# Substitutions in a minibinder designed against halocyanin

The target was halocyanin, a blue copper protein from Halobacteria. The site combined short helical segments with neighboring loops.

Target sequence: MERRVFLRAAAPTAAVGLAGCIGSSTPTDYDVGMGAKEFRPETLEVTAGTTVTWLNTNKQGHSVTAYEDALPDGADYFASGGFDSEQAARDDWSDSSGGTMFEGQTFEHTFEVPGEYPYFCIPHERGGMAGTVVVTAETGTASETTTTN

Starting 92-residue binder: QMKKELKKLLKKVKGSNKIEIVKILMELAIAAVEDEELREKMRKKFEKYKKIVEKEGYVSDELIRKVAKKILIYYDFDKEEIEEIVEIIEKQ

Folding the sequences together gives this model.
Amino acid sequence: MERRVFLRAAAPTAAVGLAGCIGSSTPTDYDVGMGAKEFRPETLEVTAGTTVTWLNTNKQGHSVTAYEDALPDGADYFASGGFDSEQAARDDWSDSSGGTMFEGQTFEHTFEVPGEYPYFCIPHERGGMAGTVVVTAETGTASETTTTN
Amino acid sequence: QMKKELKKLLKKVKGSNKIEIVKILMELAIAAVEDEELREKMRKKFEKYKKIVEKEGYVSDELIRKVAKKILIYYDFDKEEIEEIVEIIEKQ
Repeated sequence: MERRVFLRAAAPTAAVGLAGCIGSSTPTDYDVGMGAKEFRPETLEVTAGTTVTWLNTNKQGHSVTAYEDALPDGADYFASGGFDSEQAARDDWSDSSGGTMFEGQTFEHTFEVPGEYPYFCIPHERGGMAGTVVVTAETGTASETTTTN
Repeated sequence: QMKKELKKLLKKVKGSNKIEIVKILMELAIAAVEDEELREKMRKKFEKYKKIVEKEGYVSDELIRKVAKKILIYYDFDKEEIEEIVEIIEKQ
């Protein structure tokens, strides 16, 4: 095993960690960036078992909120701020704006069930700020077998 | 650095009571919301708060933080600019 066993947080980020340490207080390990009213990439493909990290790279506040009725059967709900439902997240926004991620803040979710996971930013939904995580089962149709932790 | 236009507005209300300033900031926050349904929900909440503030004659720190949070979400201010806006409000 040639890889360092700094669990996920340490070993895989050696090159990225150098860049992060030198130039920025912004975390360098993330999968989805939150920009000016957009998620980058808008569609992210991962295998089941992957932990996805969102980072707000923008000065405006943003949120990550799953479209509850569109999630795969058996999937865990997710929303920044830890809301248990889409309606709870939306209702809180009009008062306390719970789940807001400011610049440099992160949110993580581990996707176990294959399927499509559409989500949006509550304050910018009507401006088109939405994305999708596409979760695939690990398959052996390629010449490689990938183990996901 | 503060946004010049917002800082100018807050300086023009210098000497005004904190209630008037917070009401102006609420209108700025409402105006920034593109989603009509969300804007209306937020407007209804803010109208309740305006009535309470007017009846009681003061603005709570929690309400100031809620309004400032909305401003920071929808407007492109940095932390120093937001902190200065809050400080100006609290000194009135």

On the target, Trp93, Phe102 and Pro123 offered nonpolar surface amid polar and charged residues, including Asp91, Ser94, Asp95, Ser96, Ser97 and Arg126. The binder faced them mainly with helices 3 and 4.

All structures and outcomes were predictions, unsupported by any experiment. Each trial made substitutions in the best binder so far, called the parent sequence.

## Trial 1

Changing glutamate 34 to tryptophan, lysine 66 to tyrosine and isoleucine 73 to glutamine was predicted to weaken binding greatly. No reliable complex emerged. The parent's Glu34 and Lys66 had formed salt bridges with target Lys37 and Asp95, while Ile73 lay against target Trp93, Phe102 and Pro123. Any of these could have mattered.

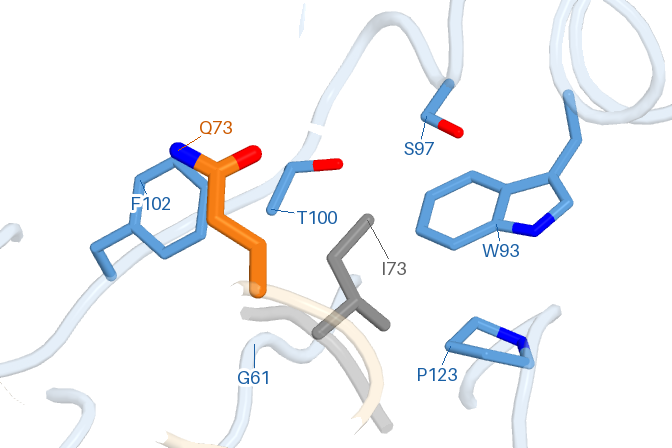
Isoleucine 73 (gray) to glutamine (orange), overlaid on the parent pose, with target residues including Trp93, Phe102 and Pro123 in blue. Each close-up shows one of several predicted models, with close polar atoms joined by dashes; some don't hold up in repeat predictions, and the text doesn't count them.

## Trial 2

With leucine 38 to serine, lysine 45 to glutamate and isoleucine 73 to lysine, the modelled interface deteriorated sharply. The binder's placement became uncertain. Possible causes included lost nonpolar contact with target Trp93 and a new negative charge near target Asp95.

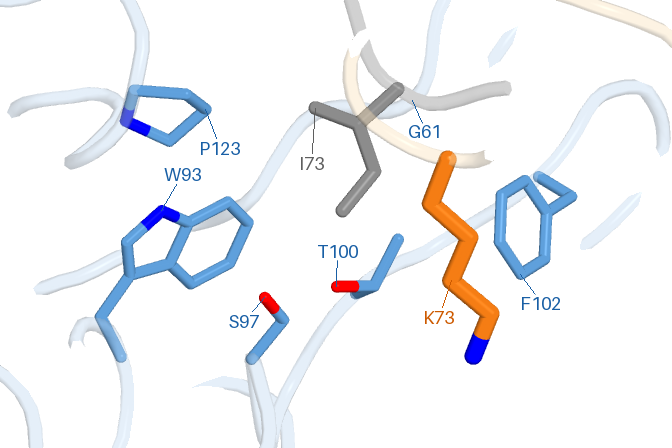
Isoleucine 73 to lysine, overlaid on the parent pose beside target Trp93, Phe102 and Pro123.

## Trial 3

Isoleucine 30 to leucine, lysine 69 to arginine and tyrosine 74 to phenylalanine improved the modelled interface, and all were carried forward. Phe74 exchanged a hydrogen bond to target Trp93 for packing, plausibly suiting this nonpolar patch. Arg69 kept hydrogen bonds to the target backbone at Ser96 and Ser97, and position 30, in helix 2, still made no steady contact. No single substitution could be credited.

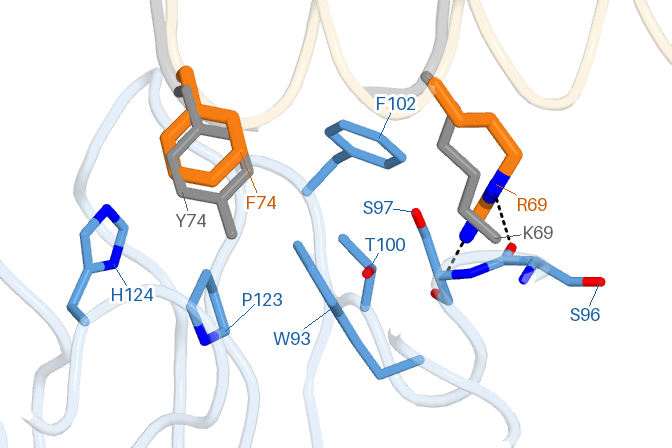
Lysine 69 to arginine and tyrosine 74 to phenylalanine, with target Trp93, Ser97 and Pro123.

## Trial 4

A variant combining lysine 70 to threonine, phenylalanine 74 to leucine and aspartate 76 to threonine was far inferior by the score. It could not be placed reliably. Lys70 and Phe74 had both rested against target Trp93, and smaller side chains may have covered that ring poorly.

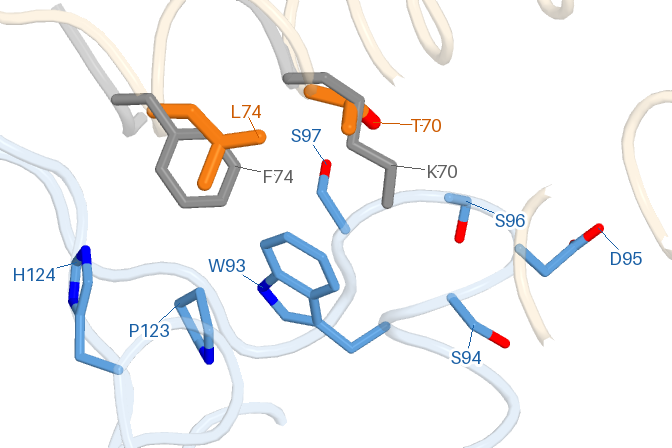
Phenylalanine 74 to leucine and lysine 70 to threonine, with target Trp93, Ser97 and Pro123.

## Trial 5

Tyrosine 49 to glutamate, lysine 66 to proline and arginine 69 to asparagine were together predicted to weaken binding. Positions 49 and 66 lost their bonds to target Asp95, and position 69 its bonds to the target backbone. A new salt bridge from binder Lys45 to Asp95 apparently did not compensate. Proline may also have strained helix 4.

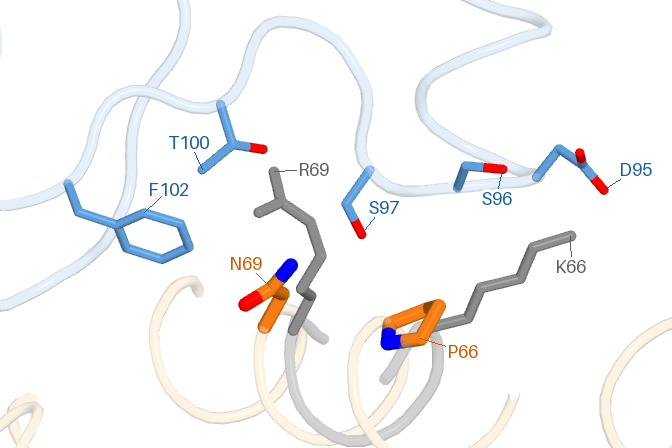
Arginine 69 to asparagine and lysine 66 to proline, with target Asp95, Ser97 and Phe102.

## Trial 6

The modelled interface deteriorated severely on changing tyrosine 75 to glutamine. This helix 4 residue had only grazed target Lys59, so its contacts did not explain the loss of a dependable pose.

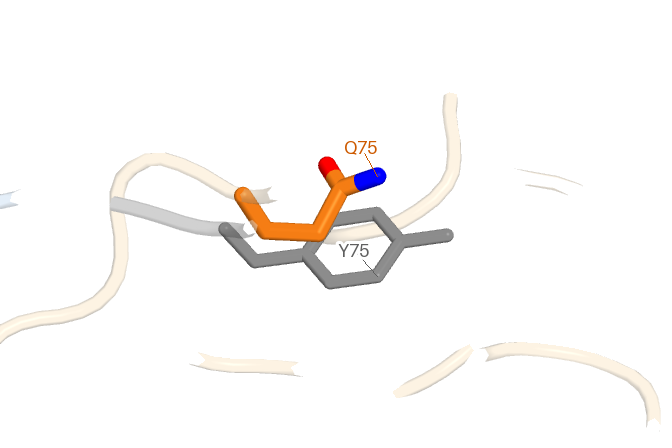
Tyrosine 75 to glutamine, with no target residue near enough to draw.

## Trial 7

Lysine 41 to tyrosine was far inferior by the score. In helix 3, Lys41 had paired with target Asp91 and touched target Ser94. The variant had no trustworthy pose, perhaps because a bulky ring fitted this polar edge poorly.

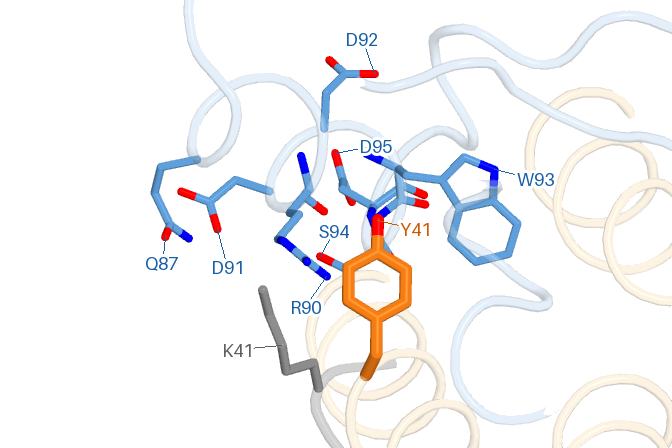
Lysine 41 to tyrosine, overlaid on the parent pose near target Asp91 and Ser94.

## Trial 8

Changing arginine 69 to tyrosine was predicted to weaken binding. The hydrogen bonds to the target backbone at Ser96 and Ser97 disappeared, and tyrosine found no lasting partner. Binder Ile73 and Phe74 also lost backbone hydrogen bonds to target Gly61 and Gln60, suggesting that helix 4 had shifted.

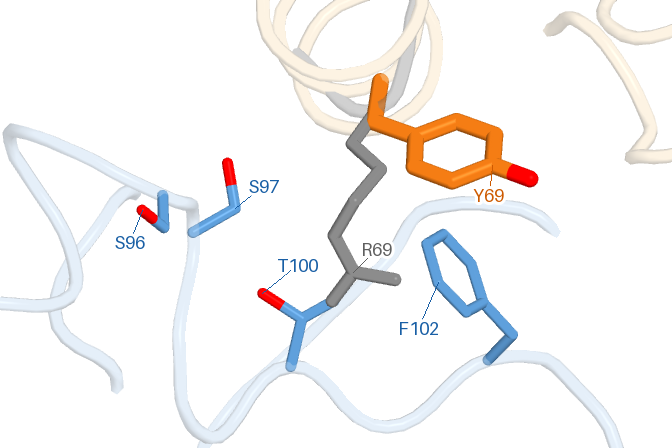
Arginine 69 to tyrosine, with target Ser96, Ser97 and Phe102.

## Trial 9

Leucine 72 to arginine was superior by the score and entered the parent sequence. Both side chains lay against target Phe102, and binder Arg69 gained contact with target Ser97. Arginine can rest on an aromatic ring while tolerating solvent, which may have suited this helix 4 position.

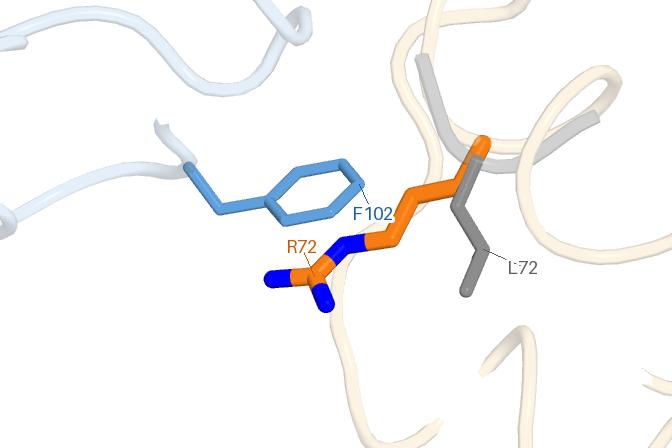
Leucine 72 to arginine beside target Phe102.

## Trial 10

After glutamate 37 to aspartate, methionine 42 to asparagine and arginine 69 to tryptophan, the modelled interface deteriorated greatly. No credible pose remained. Losing the Arg69 hydrogen bond to target Ser97 was a plausible cause, although Met42 had also touched target Ser94.

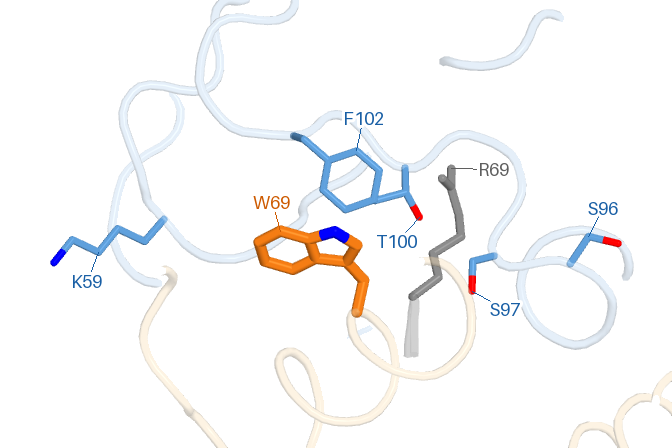
Arginine 69 to tryptophan, with target Lys59, Ser97 and Phe102.

## Trial 11

Aspartate 35 to tyrosine was predicted to weaken binding substantially. The complex became uncertain. This loop aspartate had formed a salt bridge with target Arg126, and a large neutral ring probably matched that charged surface poorly.

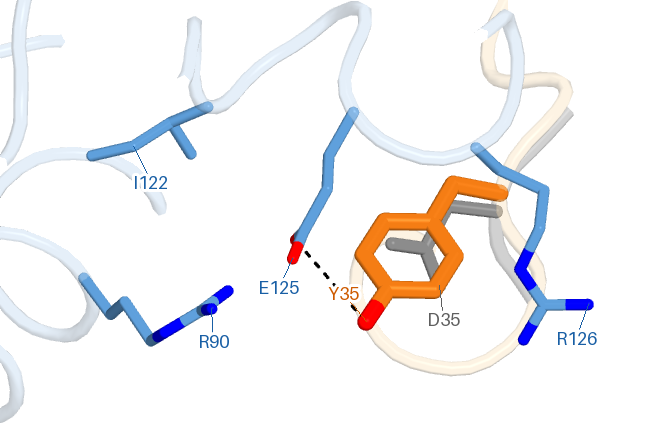
Aspartate 35 to tyrosine, with target Glu125 and Arg126.

## Trial 12

With lysine 41 to glutamate, the modelled interface improved, and the substitution was retained. Position 41 gave up its salt bridge to target Asp91 and only brushed target Ser94. Binder Lys45, a helical turn away, took over the bridge and hydrogen-bonded to Ser94, so the benefit may have been indirect.

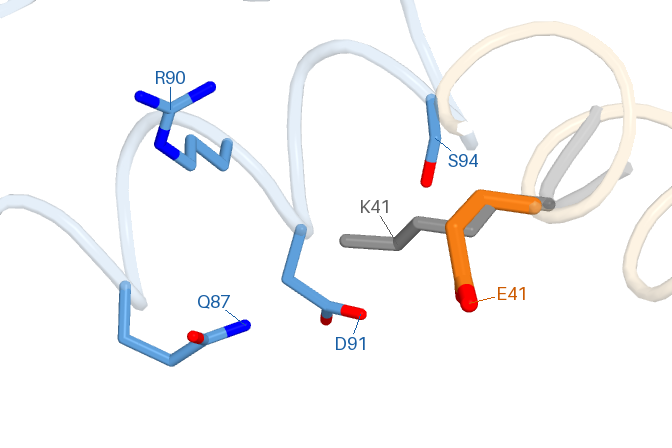
Lysine 41 to glutamate, with target Arg90, Asp91 and Ser94.

## Trial 13

The combination of lysine 66 to methionine, arginine 69 to isoleucine and arginine 72 to lysine was far inferior by the score. Each position still touched the target, but the salt bridge from position 66 to target Asp95 and the hydrogen bond from position 69 to target Ser97 were gone. Contacts gained elsewhere apparently could not replace them.

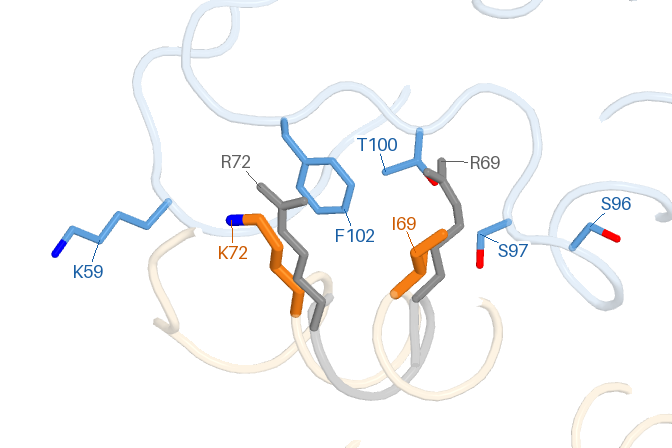
Arginine 69 to isoleucine and arginine 72 to lysine, with target Ser97 and Phe102.

## Trial 14

Lysine 70 to phenylalanine left predicted binding about the same and was not adopted. Lysine had hydrogen-bonded to target Trp93 and Ser97, whereas the ring lay across target Trp93 and Asp95 through Ser97. Broader packing may have offset the loss of those bonds and of binder Asp35's salt bridge.

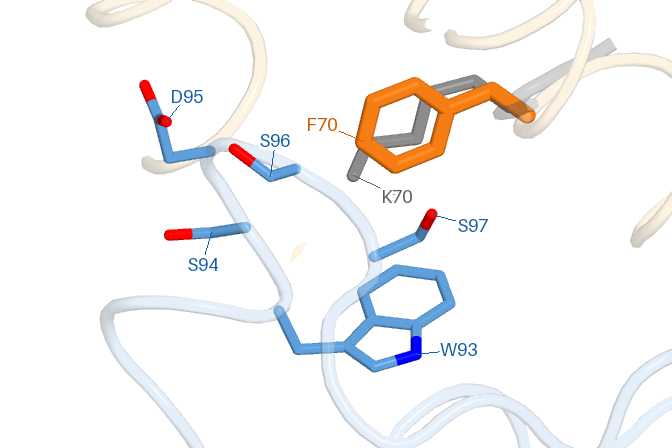
Lysine 70 to phenylalanine, with target Trp93 through Ser97.

## Trial 15

The modelled interface deteriorated with isoleucine 73 to alanine. Alanine still touched target Trp93 and gained contacts with target Pro123 and His124, but no longer reached Thr100 or Phe102. A methyl group probably filled this patch too sparsely.

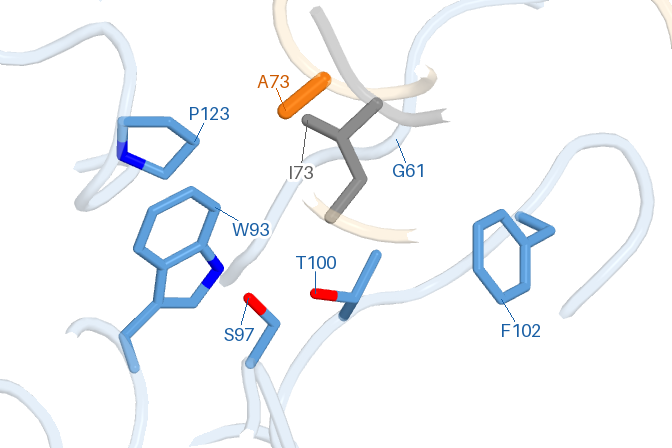
Isoleucine 73 to alanine, with target Trp93, Thr100, Phe102 and Pro123.

## Trial 16

Glutamate 36 to proline was roughly equivalent by the score, leaving the parent sequence unchanged. Proline sat against target Arg126, which glutamate had scarcely reached. Its location at the start of helix 3, where proline is often tolerated, may explain the neutral result.

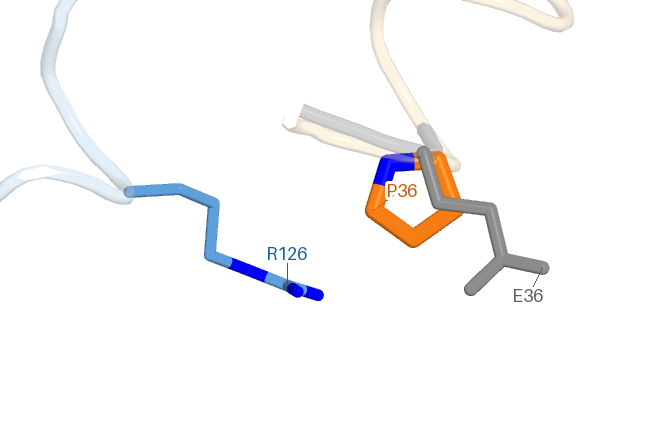
Glutamate 36 to proline beside target Arg126.

## Trial 17

Weaker binding was predicted for lysine 70 to valine. Valine lost lysine's hydrogen bonds and its contact with target Trp93, merely skimming target Ser97. Unlike phenylalanine, it seemed too short to compensate through packing.

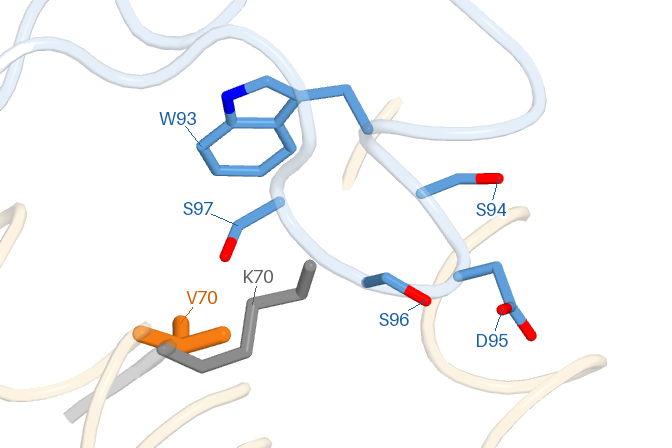
Lysine 70 to valine, with target Trp93 through Ser97.

## Trial 18

Glutamate 34 to tryptophan, lysine 70 to threonine and isoleucine 73 to serine gave a design far inferior by the score. Its pose was unresolved. Glu34 had no steady target partner in this parent, so the likelier cause was the shortening of Lys70 and Ile73, which had both covered target Trp93.

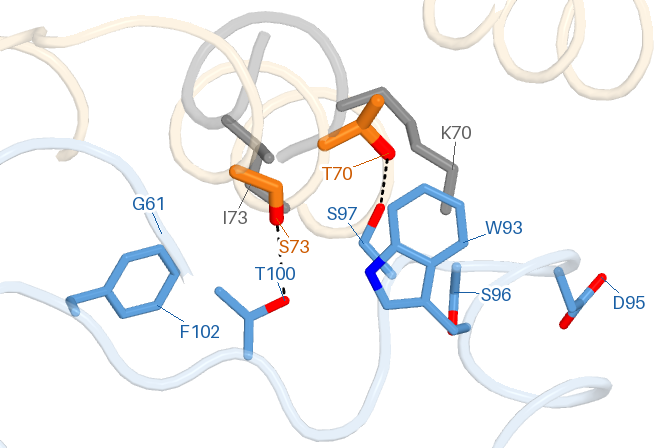
Isoleucine 73 to serine and lysine 70 to threonine, with target Trp93, Ser97 and Phe102.

## Final design

The best design came from trial 12 and was far superior to the start by the score. It carried Leu30, Glu41, Arg69, Arg72 and Phe74, and its interface was predicted with confidence.

Final sequence: QMKKELKKLLKKVKGSNKIEIVKILMELALAAVEDEELREEMRKKFEKYKKIVEKEGYVSDELIRKVARKIRIFYDFDKEEIEEIVEIIEKQ

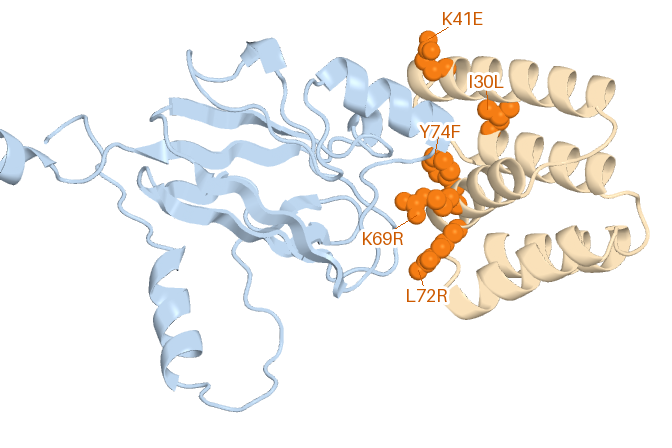
The final complex, with halocyanin pale blue, the binder pale orange and the substituted side chains as orange spheres.

## What the predictions favored

At the center, the predictions favored substantial nonpolar side chains: binder Leu38, Ile73 and Phe74 around target Trp93, with Ile73 extending to target Phe102 and Phe74 to target Pro123. Arginine was preferred at position 69, bonding to the target backbone, and at 72, against Phe102. Position 70 needed reach, which lysine or phenylalanine supplied.

At the rim, the favored design paired binder Asp35 with target Arg126, binder Lys45 with target Asp91, and binder Tyr49 and Lys66 with target Asp95. Glutamate was preferred at 41 despite little direct contact.

Single substitutions argued against tyrosine at 35, 41 or 69, short side chains at 70 or 73, and glutamine at 75. Polar residues at 73 also appeared unfavorable, though they were tested only alongside other changes.